How can a small protein grip a surface where greasy side chains lie among charged groups and exposed backbone? Burying the greasy parts is favorable, but polar groups that lose their water need new partners. That is the problem facing a nanobody against ribonuclease P protein component 4. All structures and outcomes here come from computation, and none has been measured.

Target: MDNKDAHRIAKKRIEYLLALAESEALRDNFLRGKRYVELARRIGLRTNTSMPKGFMYCRKCLNPLIPGKNCHVRLRSNRVVIHCHNCGNIKRIPYLKEKRKAKKCQGFQEPS

Starting nanobody: EVQLVESGGGLVQAGGSLRLSCVASGIDFGTDRMAWYRQPPGNERDWVATIYRTGTTYADSVKGRFTVSRDNAKNTLYLQMNSLEPEDTATYYCWDFNNEIWGQGTLVTVSS

Structure prediction before any mutation:
Amino acid sequence: MDNKDAHRIAKKRIEYLLALAESEALRDNFLRGKRYVELARRIGLRTNTSMPKGFMYCRKCLNPLIPGKNCHVRLRSNRVVIHCHNCGNIKRIPYLKEKRKAKKCQGFQEPS
Amino acid sequence: EVQLVESGGGLVQAGGSLRLSCVASGIDFGTDRMAWYRQPPGNERDWVATIYRTGTTYADSVKGRFTVSRDNAKNTLYLQMNSLEPEDTATYYCWDFNNEIWGQGTLVTVSS
Repeated sequence: MDNKDAHRIAKKRIEYLLALAESEALRDNFLRGKRYVELARRIGLRTNTSMPKGFMYCRKCLNPLIPGKNCHVRLRSNRVVIHCHNCGNIKRIPYLKEKRKAKKCQGFQEPS
Repeated sequence: EVQLVESGGGLVQAGGSLRLSCVASGIDFGTDRMAWYRQPPGNERDWVATIYRTGTTYADSVKGRFTVSRDNAKNTLYLQMNSLEPEDTATYYCWDFNNEIWGQGTLVTVSS
């Protein structure tokens, strides 16, 4: 098994574990959700495989973040601001992709 | 190139219902985490609801009245809004977590 196969397997395992973390967090099982995030992170570190961009978790306490349950999400000053209620950590995500996509789309008219 | 287009907004009487749509192009969003946000006049954009692969979450102010859903065959995210109140007046936006993009928004006005 070469390194490309190891990365492919690790990516699939990470995605599976994070789906479990999300499912547990949606059921208010945050301790189990955190455990799945920890496991996914360990696999990523061991195999030099990054966590998926769209998965929300607290980088300080490793809880999966579910708006309305264990975090508060606001949009302030062109940033998405996420406040983790477990440890108080604050994450800020810029809007830059929205501005580029909106500008790029002005030339498209079809199809309907 | 990823694009989100909201529609379905309009003027409605208090107690009424509307269904908003967000059509995605350039992605297969059936596995993406998607959300609805709203921006009341003169205020910042606030979170309304999120749909995941395995569940949904809602802001306290809309629980029991709003339902988020999706139709993967049409690449469309929906927000069913029932029992509308004047406080629900806002421009509603959809958000794609993976691509970090917004739509252009659709205005909902709820009159007394």

Numbering is sequential along each chain, not by an antibody scheme. The nanobody's CDR1 and CDR2 loops reach Glu22 on a target helix, CDR3 lies near the target's Met56 and Val80, and the framework covers target Pro67, Val73 and Leu75. Each variant is compared with the parent, the best design so far.

What follows from T50L+T57F in CDR2? The pair is expected to reduce affinity. In the parent, Thr50 grazes target Pro67 and Thr57 rests on target Ile66. The larger replacements may crowd this target loop, but the variant has no reliable pose to show it.

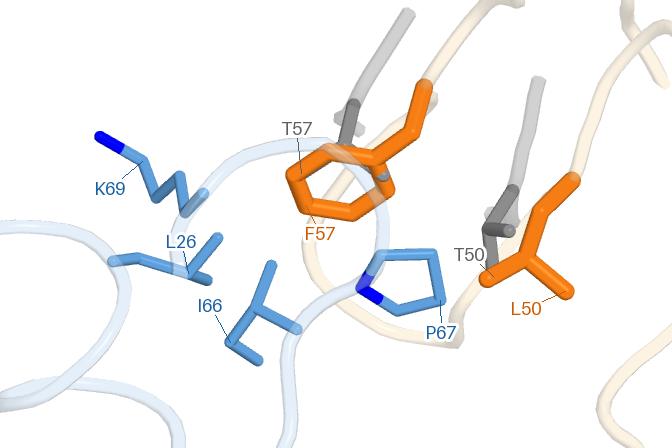
T57F and T50L near target Ile66 and Pro67, with old side chains gray, new ones orange and target residues blue. Only one of the repeated predictions is pictured each time, with dashes for its possible hydrogen bonds; a bond that most other predictions lack is treated as absent in the text.

How does Y52K+F97G, in CDR2 and CDR3, fare? Affinity is expected to fall sharply. Tyr52 lies against target Glu22, Leu26 and Ile66, while Phe97 covers target Met56. No trustworthy pose emerges, and losing either ring could be responsible.

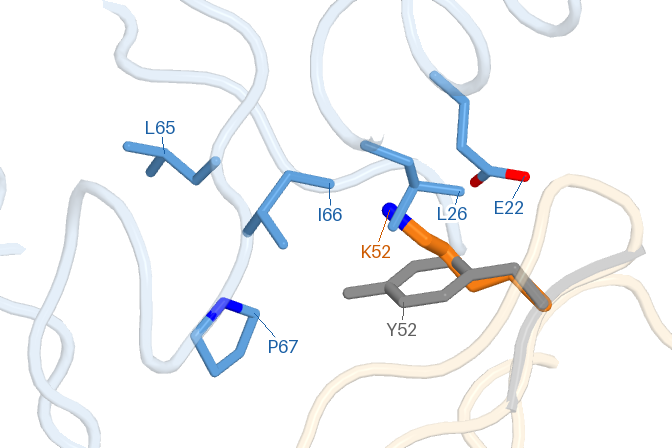
Y52K laid onto the parent's pose, beside target Glu22, Leu26 and Ile66.

What about Y52E+N98Y, in the same two loops? This is expected to reduce affinity greatly. The binding mode is uncertain, but glutamate would bring a negative charge close to target Glu22. Asn98 only skims target Lys53 and Gly54, and the effect of tyrosine there cannot be separated.

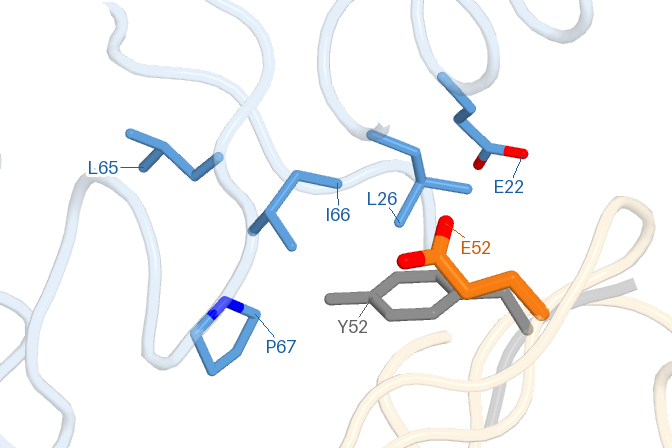
Y52E with target Glu22, Leu26 and Ile66.

Where does Y52P+N98Q lead? Predicted affinity drops, and the complex cannot be placed with confidence. Glutamine merely lengthens the amide at 98, so proline is the likelier cause: it lacks the aromatic ring's reach and constrains the backbone.

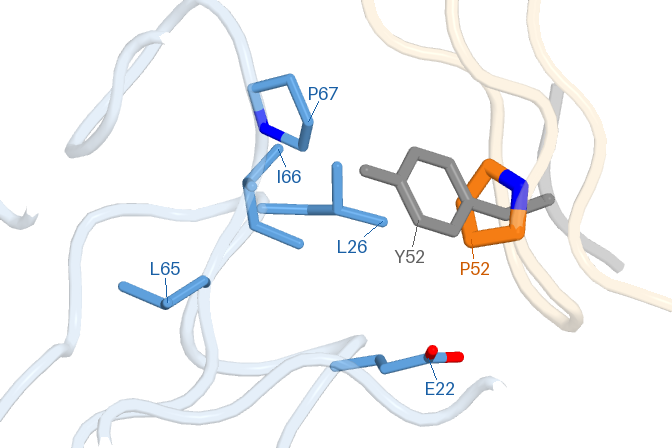
Y52P near target Glu22, Leu26 and Ile66.

What happens with R33L+N98R, in CDR1 and CDR3? Affinity is expected to stay about the same. Arg33 forms a salt bridge with target Glu22 and touches target Phe55, whereas Leu33 meets target Met56. Arg98 lies more fully against target Lys53 and Gly54 than asparagine does. Gains and losses may cancel, and the parent stays.

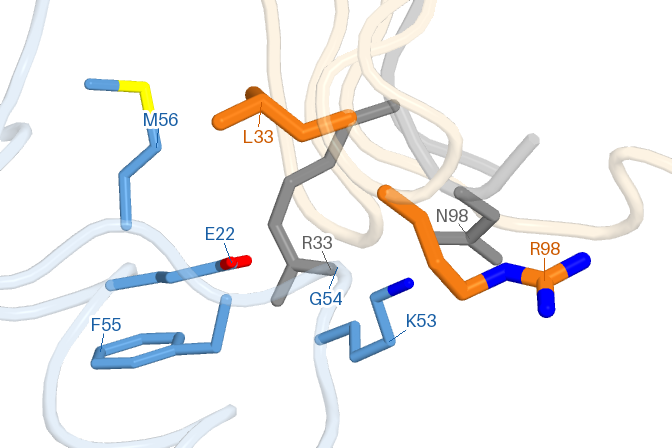
R33L and N98R among target Glu22, Lys53, Gly54 and Met56.

How does Y52K+N98H compare? A large reduction in affinity is expected, with no dependable pose. Lysine at 52 has now fared badly with two different partners, suggesting that a possible charge pair with target Glu22 cannot replace the ring's contacts.

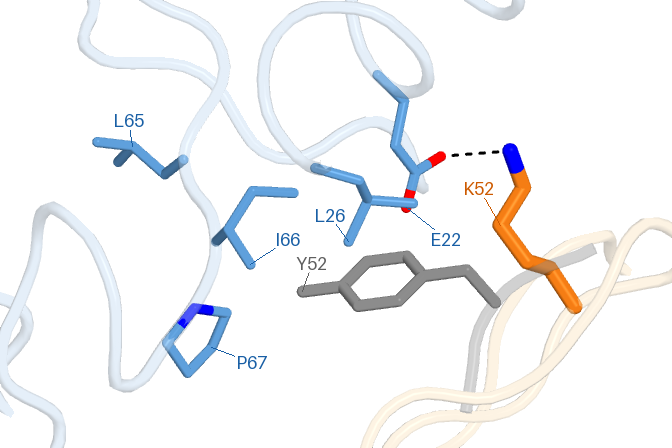
Y52K beside target Glu22, Leu26 and Ile66.

What does Y52N+I101K do? It is expected to reduce affinity steeply and leaves the pose unresolved. Ile101 in CDR3 has no lasting target contact, so suspicion falls on Asn52, which is short and polar for a place beside target Leu26 and Ile66.

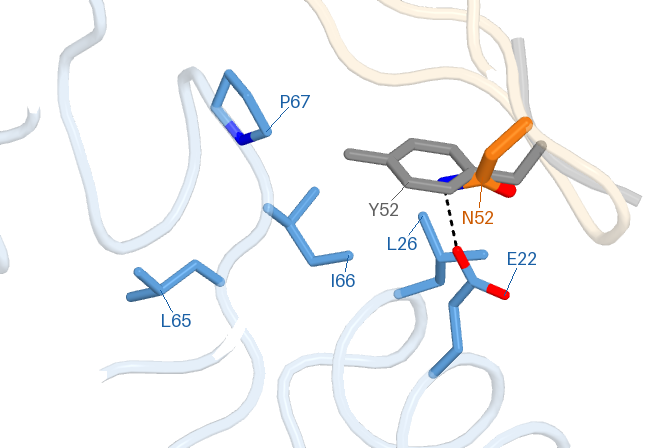
Y52N with target Glu22, Leu26 and Ile66.

And Y52R+N98L? Predicted affinity is much lower, again without a credible pose. Arginine has a flat tip, but its charge probably suits the target's greasy side chains poorly. Leucine's contribution at 98 is unknown.

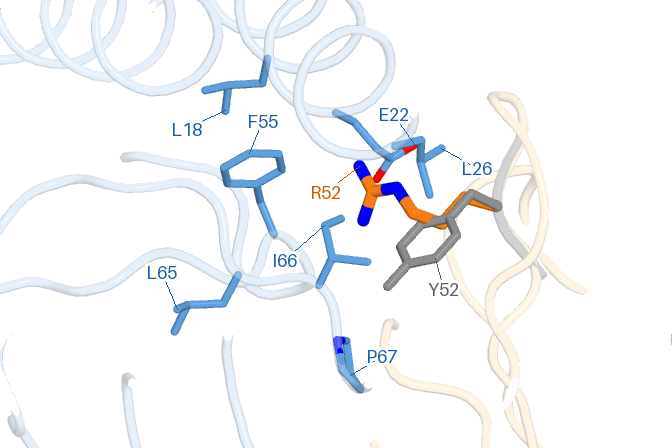
Y52R laid onto the parent's pose, near target Glu22, Leu26 and Ile66.

What comes of Y52F+N99G, in CDR2 and CDR3? The pair is expected to enhance affinity and becomes the parent. Phe52 keeps the contacts with target Glu22, Leu26 and Ile66 and adds Pro67. Gly99 gives up a backbone hydrogen bond to target Lys97. Dropping the hydroxyl may make the ring easier to bury, though glycine could also help by relaxing CDR3.

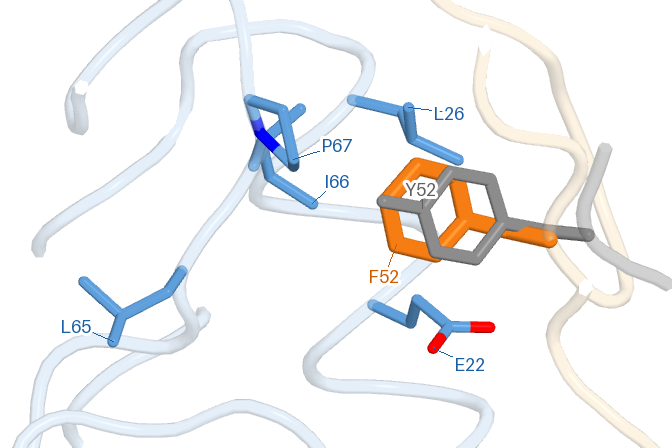
Y52F among target Glu22, Leu26, Ile66 and Pro67.

How does R33L+E100D, in CDR1 and CDR3, perform? It is expected to reduce affinity. Leu33 trades the salt bridge to target Glu22, a hydrogen bond to the target's Gly54 backbone and contact with its Phe55 for packing on its Met56. The shorter Asp100 still touches target Ile93 but loses glutamate's salt bridge to target Lys53. The pose shifts, and new hydrogen bonds from binder Tyr37 and Thr54 apparently fail to compensate.

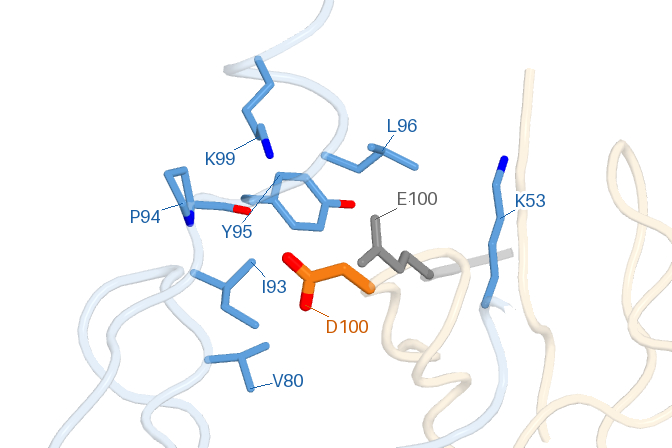
E100D near target Lys53 and Ile93.

What is the effect of R53A+F97Y, in CDR2 and CDR3? Enhanced affinity is expected, so both edits are carried forward. Arg53 only brushes target Ala19 and Glu22, and alanine removes a bulky, little-used side chain. Tyr97 keeps target Met56 and adds Gly54, whose exposed backbone may suit a ring with a polar tip. Binder Trp95 gains target Ile93, while Thr57 leaves target Ile66. Neither edit can be credited alone.

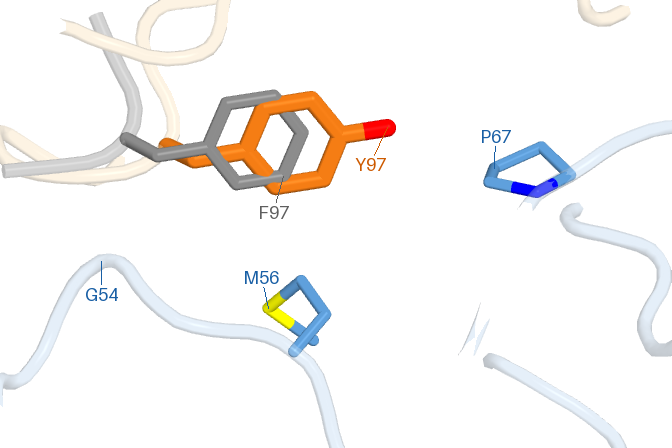
F97Y beside target Gly54 and Met56.

What if the new parent receives F52Y+E100D? Affinity is expected to decline. Both rings at 52 touch target Glu22, Leu26 and Ile66. Asp100, however, loses its hold on target Lys53 and Ile93 and only grazes target Tyr95, and binder Trp95 also leaves Ile93. These losses point toward the shortened acid without clearing the hydroxyl.

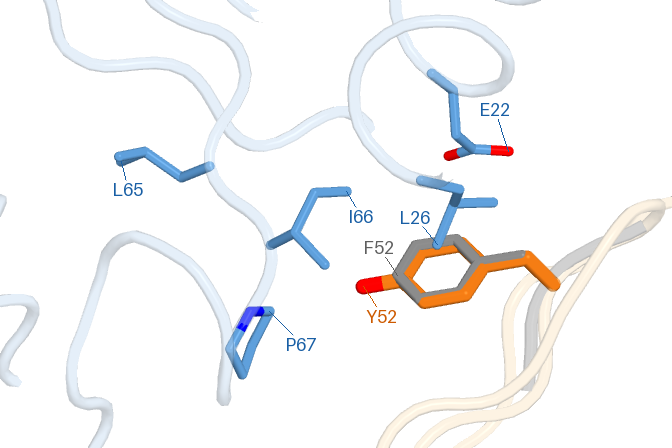
F52Y near target Glu22, Leu26 and Ile66, with the parent laid onto the new pose.

How does T54V+T57N in CDR2 turn out? It is expected to enhance affinity and becomes the parent. Thr54 is in faint contact with target Ser23 and Leu26, whereas the similarly sized, nonpolar valine settles against the helix at Ala19, Glu22 and Ser23. Asn57 keeps threonine's hydrogen bond to the target's Pro67 backbone and its contact with Lys69, and adds Ile66. Either closer fit could contribute.

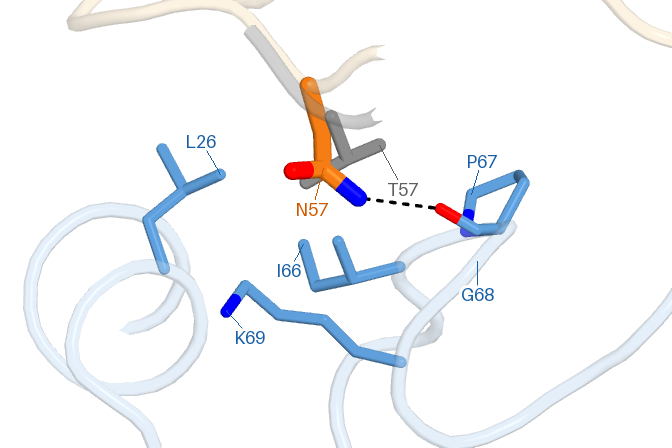
T57N with target Ile66, Pro67 and Lys69.

What results from Y97F+E100D in CDR3? The pair is expected to reduce affinity substantially. Phe97 retains target Gly54 and Met56, but Asp100 only skims target Ile93, which Glu100 packs against, and binder Trp95 loses target Tyr95. These modest changes do not fully explain so large a drop. Still, every variant containing Asp100 has fared worse than its parent.

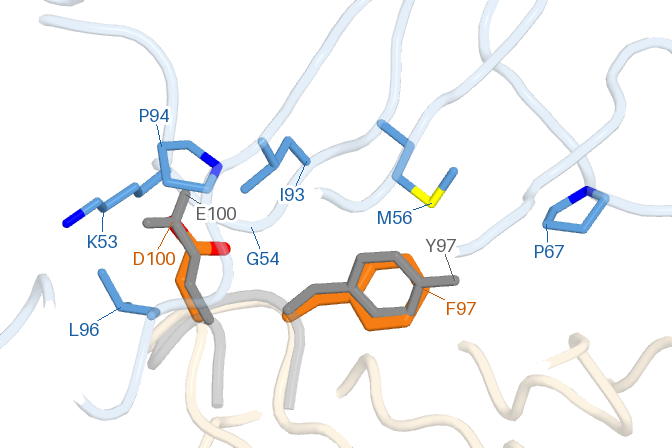
Y97F and E100D near target Gly54, Met56 and Ile93.

What about R33L+F52I, in CDR1 and CDR2? Little change in affinity is expected, and the parent is kept. Leu33 exchanges the salt bridge to target Glu22 for packing on target Met56 and Pro67 and a backbone hydrogen bond with target Gly54. Ile52 holds target Glu22 and Leu26 but misses Ile66. The pose shifts, gaining a salt bridge from binder Glu44 to target Arg74 while binder Tyr37, Asn57 and Trp95 each lose packing. A nonaromatic hydrophobe thus seems tolerable at 52, at least in this arrangement.

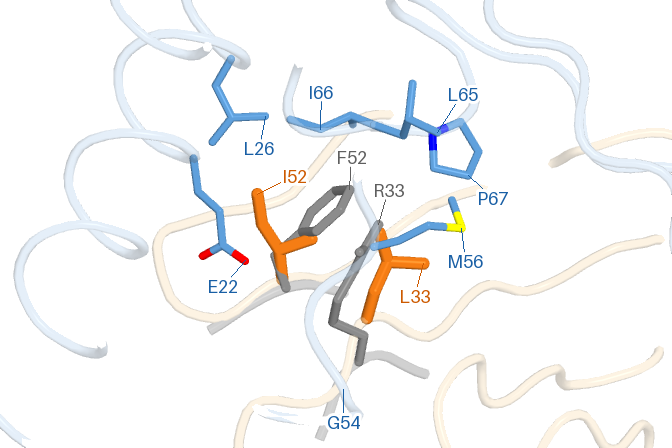
R33L and F52I among target Glu22, Leu26, Met56 and Pro67.

How does W95F+N98R in CDR3 compare? It is expected to enhance affinity, and both edits are kept. Phe95 holds target Val80 and Tyr95 but releases Ile93, which binder Tyr97 now reaches. Arg98 packs against target Lys53, which asparagine only brushes, and Glu100 regains its salt bridge to that lysine. The smaller ring may let CDR3 settle differently, but the edits are not isolated.

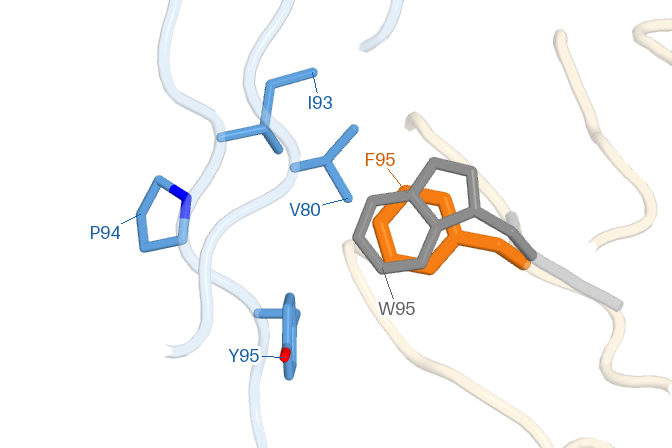
W95F beside target Val80, Ile93 and Tyr95.

The best design carries Y52F+R53A+T54V+T57N+W95F+F97Y+N98R+N99G. It has a confidently modelled interface and is expected to bind much more strongly than the starting nanobody.

Final nanobody: EVQLVESGGGLVQAGGSLRLSCVASGIDFGTDRMAWYRQPPGNERDWVATIFAVGTNYADSVKGRFTVSRDNAKNTLYLQMNSLEPEDTATYYCFDYRGEIWGQGTLVTVSS

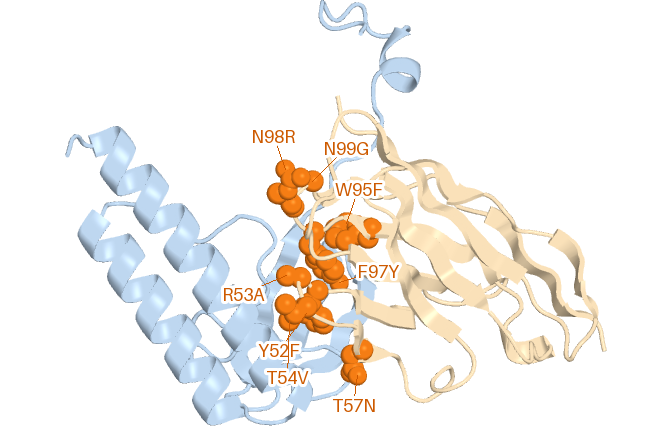
The whole final complex, with the target pale blue, the binder pale orange and side chains that differ from the start as orange spheres.

What does this target want from a binder? Since the edits come in pairs, single-position preferences remain inferences. The predictions favor a hydrophobic side chain at binder position 52, with phenylalanine covering target Leu26, Ile66 and the stem of Glu22. Nearby they favor small Ala53 and Val54 along the helix, and Asn57 bonding to the target's Pro67 backbone. Arg33 pairs with target Glu22, though leucine can be accommodated.

In CDR3, the predictions favor Phe95 against target Val80 and Tyr95, Tyr97 across target Gly54, Met56 and Ile93, and Arg98 beside target Lys53. Glu100 has the length to reach both Ile93 and Lys53. Framework Tyr37, Arg45, Trp47 and Trp102, never edited, cover the target around Pro67 and Leu75. The choices to avoid are charged residues, asparagine or proline at 52, large hydrophobes at 50 and 57 together, and aspartate at 100.